# Designing an antibody against a HypC-family chaperone

The starting design is an antibody Fv that sits across the strands and neighbouring loops of a HypC/HybG/HupF family hydrogenase formation chaperone. All structures and binding outcomes here are computational estimates, and none has been measured.

Target sequence: MCLALPAQIISIDTNTGMATASVDGVKVEVSLALVDDVEVADYVLVHVGYALNKIDEDEALKTLALFAEAGLTSAA

Starting design: VH: EVQLLESGPGLVKPSQTLSLTCTVSGGSVSDDSYSWSWIRQHPGKGLEWIGYIFDNGITRYNPSLKSRVAMSVDTSKNQFSLTLSSVTAADTAVYYCARGRVEYRPLDIWGQGTLVTVSS VL: DIQMTQSPSSLSASVGDRVTIACRASQSVSKYLNWYQQKPGKAPKLLIYAADKLQSGVPSRFSGSGSGTDFTLTISSVRPEDFATYFCQQSAYDPLTFGQGTKVDIK

This is the structural model for those sequences.
Amino acid sequence: MCLALPAQIISIDTNTGMATASVDGVKVEVSLALVDDVEVADYVLVHVGYALNKIDEDEALKTLALFAEAGLTSAA
Amino acid sequence: EVQLLESGPGLVKPSQTLSLTCTVSGGSVSDDSYSWSWIRQHPGKGLEWIGYIFDNGITRYNPSLKSRVAMSVDTSKNQFSLTLSSVTAADTAVYYCARGRVEYRPLDIWGQGTLVTVSS
Amino acid sequence: DIQMTQSPSSLSASVGDRVTIACRASQSVSKYLNWYQQKPGKAPKLLIYAADKLQSGVPSRFSGSGSGTDFTLTISSVRPEDFATYFCQQSAYDPLTFGQGTKVDIK
């Protein structure tokens, strides 16, 4: 698992185990098959369409800031 | 002020496709802070959520309707749309479009609603 | 799907009464519970979101409480314009689901 991006859970589908998450406003579909006890508004690390684990908001924001500083999440 | 308005035919024949469009004014369907929903209400009954679409085209549909429903967004017209195929009399209802906030996901702005009757 | 059950189905109140409406979810929805008011011939109007947050422009006599599975909408002193049907709706999971409604009649 080389890179994982923090994302915030927006919605959870009760029928499929899928969720919609947001990375800086960009919606992506993720699978919750590998995690437990995820709720709307939780932050998760996402890799290859899967949520790997929950992280807290402070950790998520620090990681996103580091990625932006290194040019990994910036489109500029 | 943001306003939503439903448009489409009020009468549809059985087995045909119901098509509705919601026009957004005072705001943008491209705003990534919102989702765009369709909800219906059968005569004298409760509310049934049909589905929503995000600014980038990701959709979620009520499983009870999933095989018959499609939604789309048209950013150039600032509209989002619903099609419901193979309609029957059971699809007769008032159809509302609504804006949902991504945060906490309430439906904070509703259109006035449009009655769609499915009849021969 | 999360089933939402409201009680009572209807009630009558005099102006000035305290009115409470209950909503129960079939499983936990955390704080993701919204309340709407619908008057005859009109679209629903958002009153309360996130269980206890008052929507902008809604009178302060409306309040919400609860978390998990049990929620309450309260009208502290009912007014004639509060005659309507009230719906709860969970927003924690898709599909979004509504309670069956509670009709409030003014005596």

Numbering runs sequentially along each chain. Binder residues are marked HC (heavy chain) or LC (light chain), and unmarked residues belong to the target.

CDR-H2 lies over the strand carrying K27, V28 and E29, while HC V102 and HC R105 in CDR-H3 rest on I10. CDR-L3 makes backbone hydrogen bonds with I12 and T14, and LC Y32 covers V40. Each mutant is compared with the parent sequence, meaning the best design so far.

## HC D32N, LC S30Y and LC P95R

What happens when CDR-H1 loses a charge and the light chain gains bulk? The mutant scores below the parent sequence. HC N32 holds G25 and K27 as aspartate did, and LC Y30 reaches E39, but LC R95 finds no steady partner. LC D94 and HC R105 lose hydrogen bonds to T14 and I10, respectively. Removing proline may loosen CDR-L3, though no substitution is isolated.

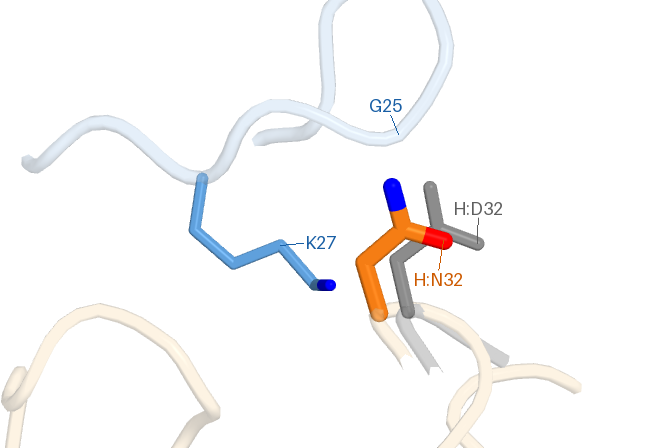
HC D32N beside G25 and K27, with the old side chain gray, the new one orange and target residues blue. Dashes in these pictures mark polar contacts in a single prediction; the discussion ignores those that don't recur across predictions.

## HC I58L and HC T59S

Do two conservative changes in CDR-H2 matter? The pair is predicted to bind better and is carried forward. HC L58 still lies against K27 and V28 but no longer against E29, and HC S59 gives up threonine's faint touch on E29. Leucine's different branching may suit this strand, but the contacts offer no clear explanation.

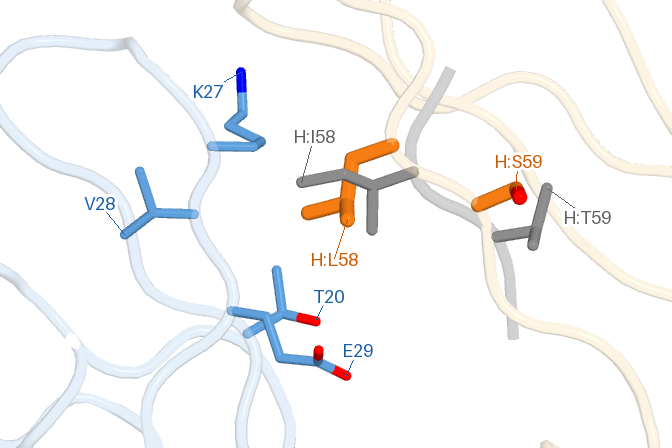
HC I58L and HC T59S with T20, K27, V28 and E29.

## HC F54Y

What does a hydroxyl on this CDR-H2 ring do? Predicted affinity is higher, and tyrosine joins the parent sequence. Both rings rest on T20 and K27, with no new hydrogen bond evident. Perhaps a ring with a polar tip better suits these partly polar neighbours.

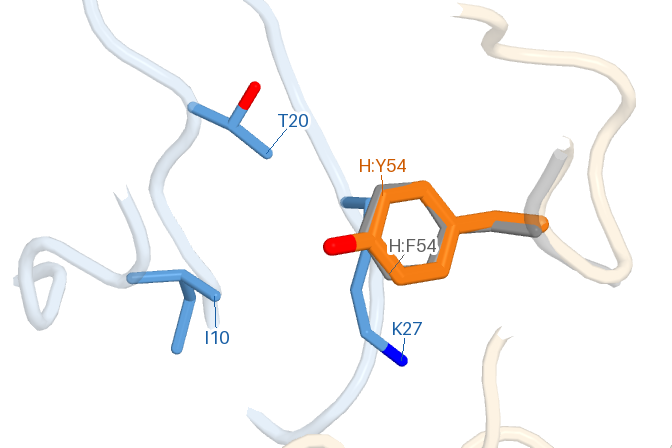
HC F54Y with I10, T20 and K27.

## HC S33A, LC Y32R and LC P95S

How does arginine on V40 fare alongside two small replacements? This mutant underperforms in silico. LC R32 still meets V40, HC A33 only grazes K27, and LC S95 loses proline's light touch on T14 and N15. HC Y52 loses its hydrogen bond to S11, and LC D94 comes close to D13, where like charges may repel.

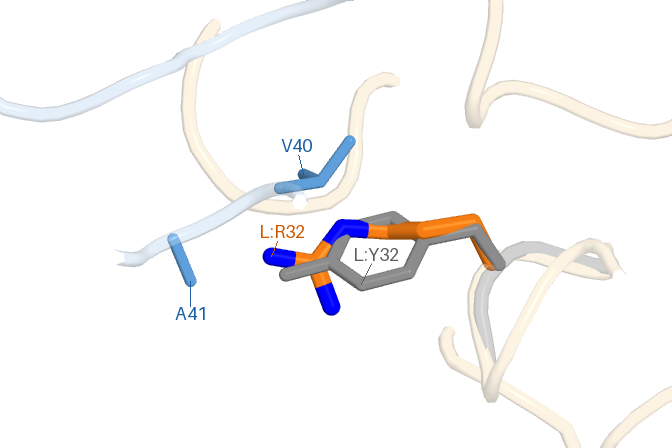
LC Y32R with V40 and A41.

## HC D32E and LC Y93K

What about a longer acid in CDR-H1 and lysine in CDR-L3? The mutant comes out far behind in the prediction. HC E32 preserves the contacts with G25 and K27, whereas LC K93 keeps T14 but lets go of I12. HC V102 and HC R105 also lose packing. A flexible, charged chain may cover I12 less well than a ring, though either substitution could contribute.

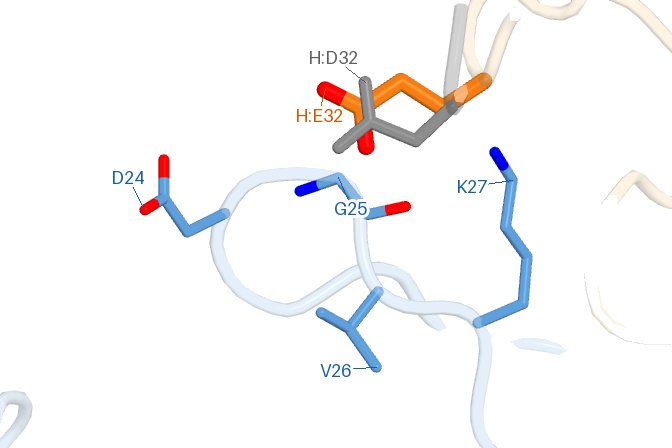
HC D32E with D24, G25, V26 and K27.

## HC D32H, LC A92L and LC Y93R

How do histidine in CDR-H1 and leucine and arginine in CDR-L3 perform together? Predicted affinity is lower. HC H32 retains the old contacts, and LC R93 stays on I12 and T14 while adding a salt bridge to E39. LC L92 reaches V40 but loses the backbone hydrogen bond to I12, and the light chain's first residues slip from T14. The new contacts may not repay that lost alignment.

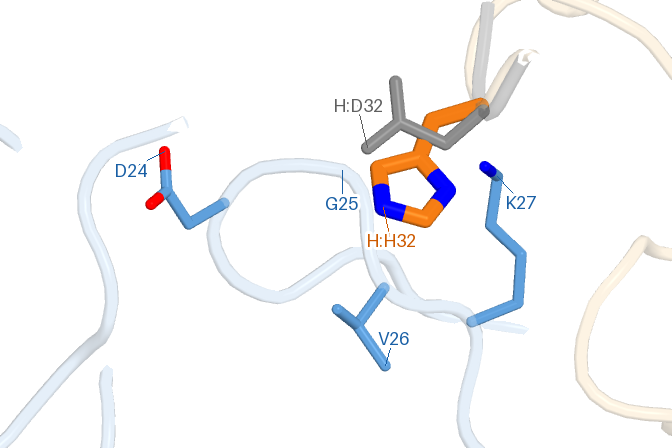
HC D32H with D24, G25, V26 and K27.

## LC A92S

What does serine alone do at this CDR-L3 position? It scores about level with the parent sequence, which stays unchanged. The hydrogen bond to I12 runs between backbones, and either small residue supports it.

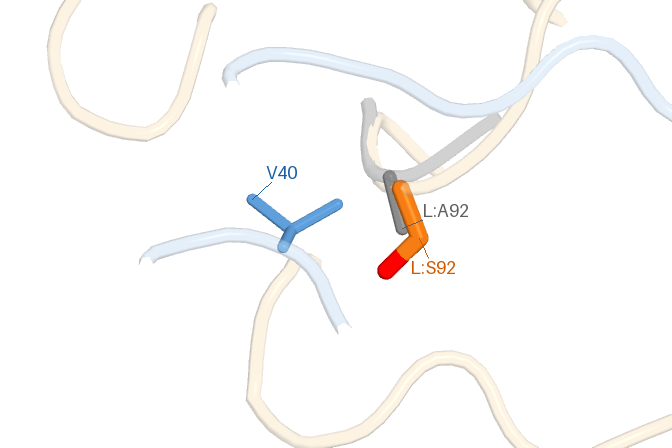
LC A92S beside V40.

## HC R60I, LC A92S and LC Y93H

And if that serine comes with isoleucine in CDR-H2 and histidine next door? The mutant outperforms the parent sequence in silico, and all three substitutions are kept. HC R60 had a hydrogen bond to T20 and a salt bridge to E29; isoleucine merely brushes both. LC S92 keeps its backbone bond, and LC H93 covers I12 and T14 as tyrosine did.

Exposed salt bridges can be worth little, because water competes for both partners. Since serine alone was neutral, the gain probably involves the other substitutions, but the contacts do not explain it.

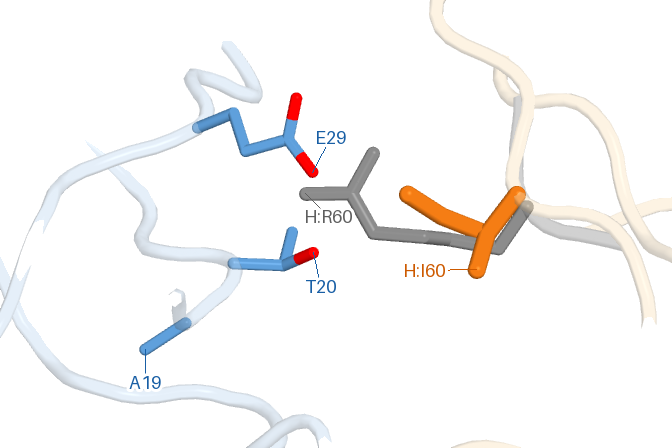
HC R60I with A19, T20 and E29.

## HC D55I, LC S92P and LC D94G

What follows from replacing two aspartates and putting proline into CDR-L3? The mutant is predicted to bind far worse, and its placement is uncertain. Isoleucine cannot reproduce HC D55's salt bridge to K27, nor glycine LC D94's side-chain hydrogen bond to S11. Rigid proline and flexible glycine may also distort the backbone that pairs with I12 and T14.

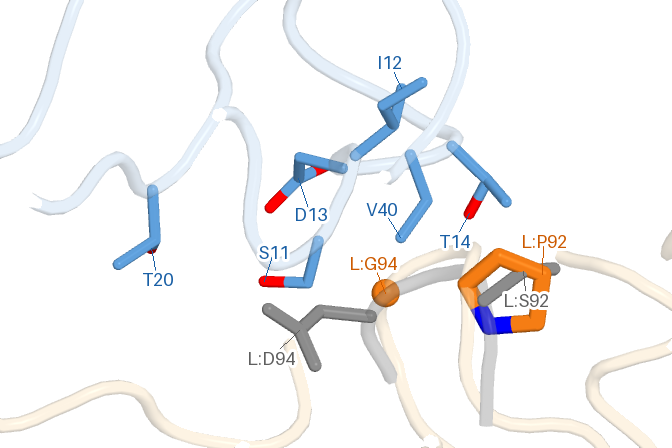
LC D94G and LC S92P laid onto the earlier design's pose, with S11, I12, D13, T14, T20 and V40.

## HC L58M, LC Y32R and LC D94N

Where do methionine, arginine and asparagine at these contact sites leave the design? It scores far below the parent sequence, with no reliable binding geometry. HC L58 had covered K27 and V28, LC Y32 had covered V40, and LC D94 had bonded to S11, I12 and T14. Disturbing all these patches together may be too much.

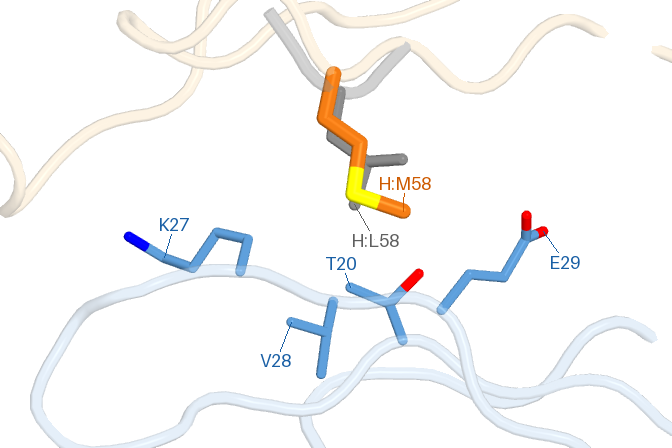
HC L58M laid onto the earlier design's pose, with T20, K27, V28 and E29.

## HC Y52N, HC Y54F and HC N56L

What if CDR-H2 rearranges its polar groups? Predicted affinity is much lower. HC N52 does not keep tyrosine's hydrogen bond to S11, and HC L56, unable to bond to the K27 backbone through its side chain, just skims V26. HC F54 still rests on T20 and K27, but undoes an earlier gain. The lost hydrogen bonds plausibly add to that cost.

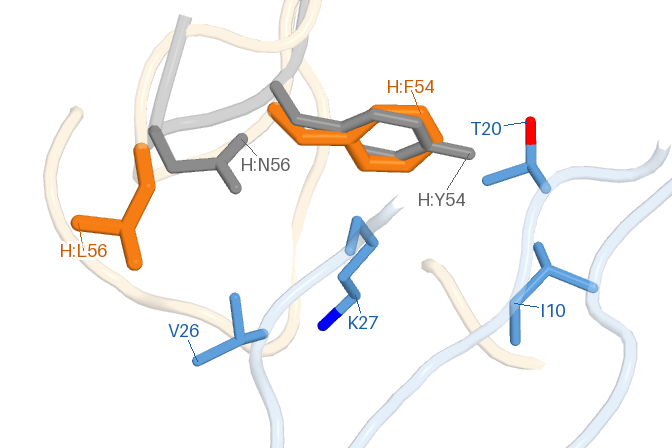
HC Y54F and HC N56L with I10, T20, V26 and K27.

## LC S92M

How does a long, nonpolar side chain fare here on its own? It comes out behind in the prediction. LC M92 keeps the backbone bond to I12 and adds contact with V40, while LC H93 trades its packing on I12 for a hydrogen bond to that residue's backbone. The extra bulk seems to shift its neighbour, so an added contact need not mean a better fit.

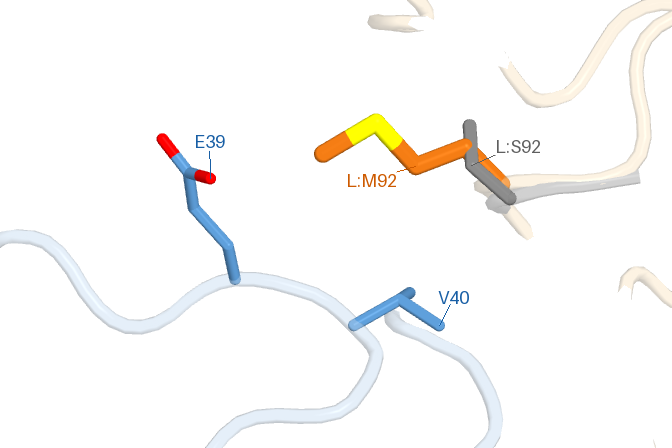
LC S92M with E39 and V40.

## HC D32Q and LC Y32T

What comes of glutamine in CDR-H1 and threonine in CDR-L1? The pair is predicted to bind worse. HC Q32 adds a hydrogen bond to the G25 backbone, but LC T32 scarcely reaches V40, and LC D1, LC I2 and LC H93 lose contacts with T14. Despite further heavy-chain contacts with I10 and E29, the light chain appears less well seated.

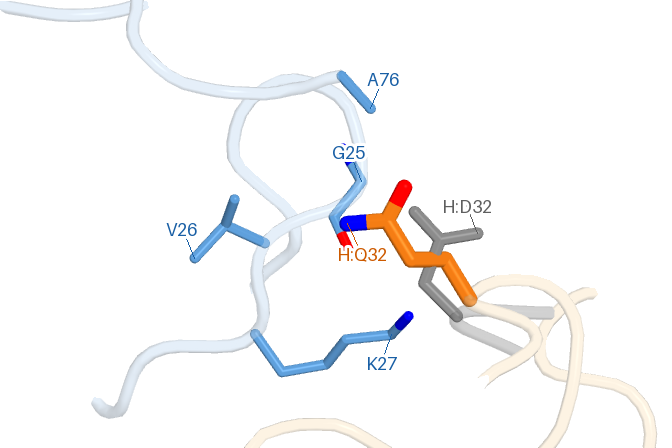
HC D32Q with G25, V26, K27 and A76.

## HC N56I, LC Y32H and LC S92K

Can the interface take isoleucine, histidine and lysine at these sites? The mutant underperforms badly in silico, and no dependable pose emerges. Isoleucine lacks the amide with which HC N56 bonded to the K27 backbone. Histidine offers V40 a smaller ring, and lysine may crowd the place where LC S92 paired with I12.

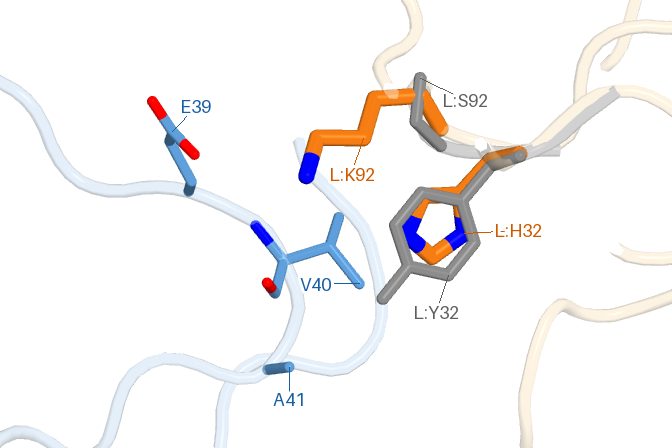
LC S92K and LC Y32H laid onto the earlier design's pose, with E39, V40 and A41.

## HC Y54K and LC D94T

What do lysine in CDR-H2 and threonine in CDR-L3 bring? Predicted affinity falls steeply, and the new contacts cannot be read with confidence. Lysine replaces the ring on T20 and K27 with a charge that K27 could repel. Threonine, branched close to its backbone, may upset LC D94's bonds to S11, I12 and T14.

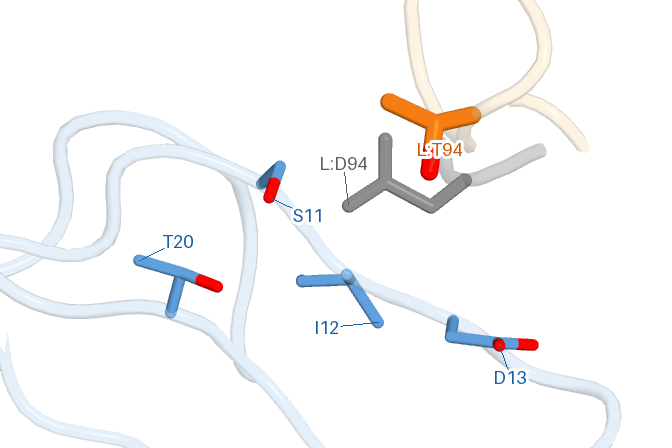
LC D94T with S11, I12, D13 and T20.

## HC Y54I and HC D55Y

What if the tyrosine moves one place along, leaving isoleucine behind? This mutant scores far below the parent sequence and has no well-defined placement. K27 previously had both a ring against it and an acid to pair with. Losing that arrangement is a likely cause.

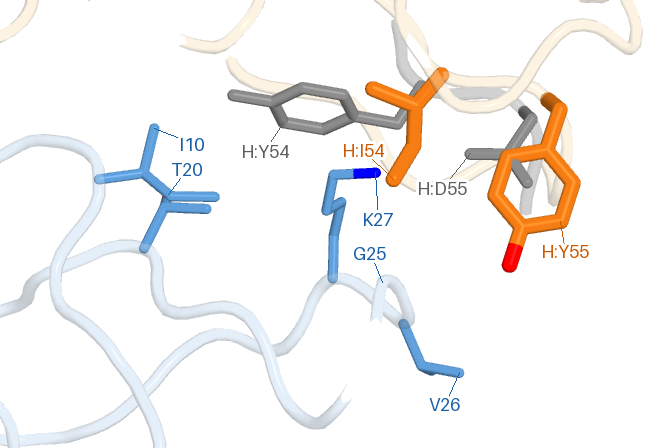
HC Y54I and HC D55Y laid onto the earlier design's pose, with I10, T20, G25, V26 and K27.

## HC Y54L and HC N56V

How do aliphatic residues on either side of HC D55 perform? They come out far behind in the prediction, again with an uncertain pose. Leucine lacks the flat face that lay on T20 and K27, and valine lacks the amide that bonded to the K27 backbone. The acid alone appears insufficient.

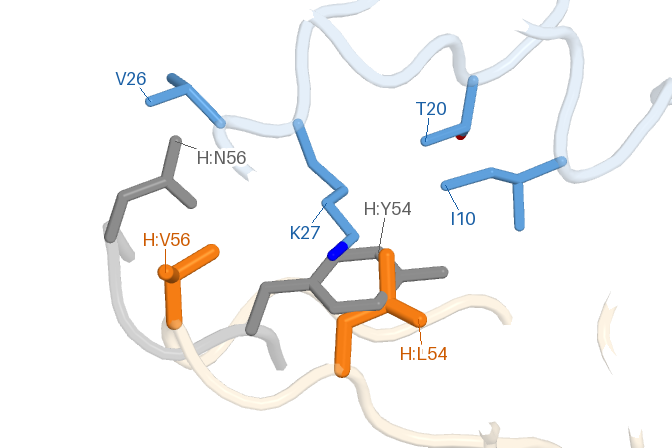
HC Y54L and HC N56V with I10, T20, V26 and K27.

## HC D32Q

What does this glutamine do by itself? Predicted affinity is essentially unchanged, so aspartate stays. Glutamine keeps the contacts with G25 and K27, and its extra hydrogen bond to G25 brings no evident benefit. This points to LC Y32T as the likely liability in the earlier pair.

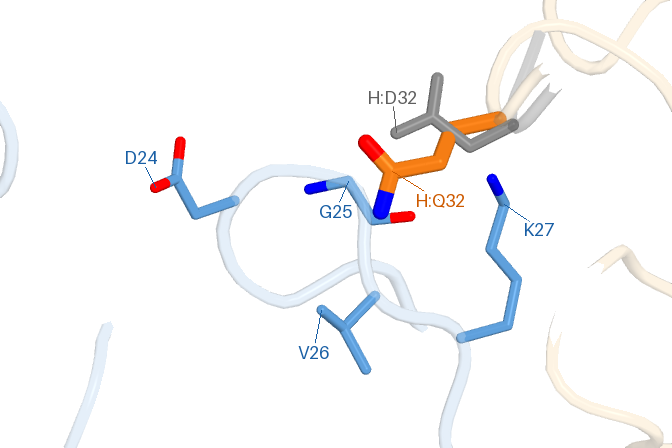
HC D32Q with D24, G25, V26 and K27.

## The final design

The best design carries HC F54Y, HC I58L, HC T59S, HC R60I, LC A92S and LC Y93H. It is predicted to bind far better than the start, and its interface is modelled with confidence.

Final sequence: VH: EVQLLESGPGLVKPSQTLSLTCTVSGGSVSDDSYSWSWIRQHPGKGLEWIGYIYDNGLSIYNPSLKSRVAMSVDTSKNQFSLTLSSVTAADTAVYYCARGRVEYRPLDIWGQGTLVTVSS VL: DIQMTQSPSSLSASVGDRVTIACRASQSVSKYLNWYQQKPGKAPKLLIYAADKLQSGVPSRFSGSGSGTDFTLTISSVRPEDFATYFCQQSSHDPLTFGQGTKVDIK

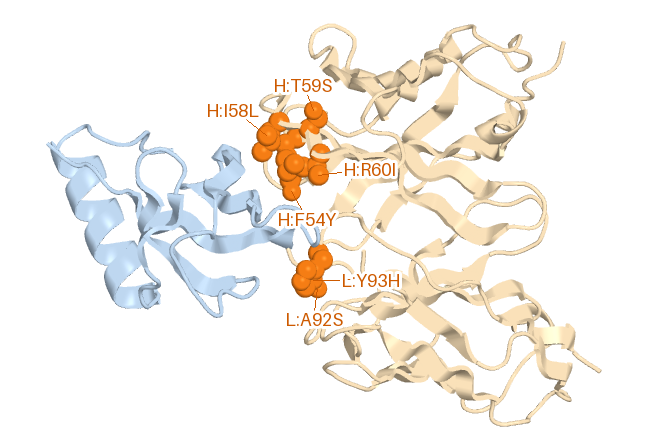
The whole final complex, with the target pale blue, the binder pale orange and side chains that differ from the start as orange spheres.

## What this target wants

Around K27, the predictions favor tyrosine at HC 54, an acid at HC 55, asparagine's amide at HC 56 and leucine at HC 58, accompanied by HC S59. HC Y52 bonds to S11, while HC V102 and HC R105 cover I10. HC 32 accepts aspartate or glutamine, and the salt bridge from HC 60 appears dispensable.

Along I12 and T14, they favor a small residue at LC 92, a ring at LC 93 and aspartate at LC 94, with LC Y32 over V40. They disfavor bulk at LC 92 and mutants that strip CDR-H2 of its rings or polar anchors, or replace LC Y32, LC D94 or LC P95. Most of these preferences come from combined substitutions, so the evidence for individual positions is firmest at HC 32, HC 54 and LC 92.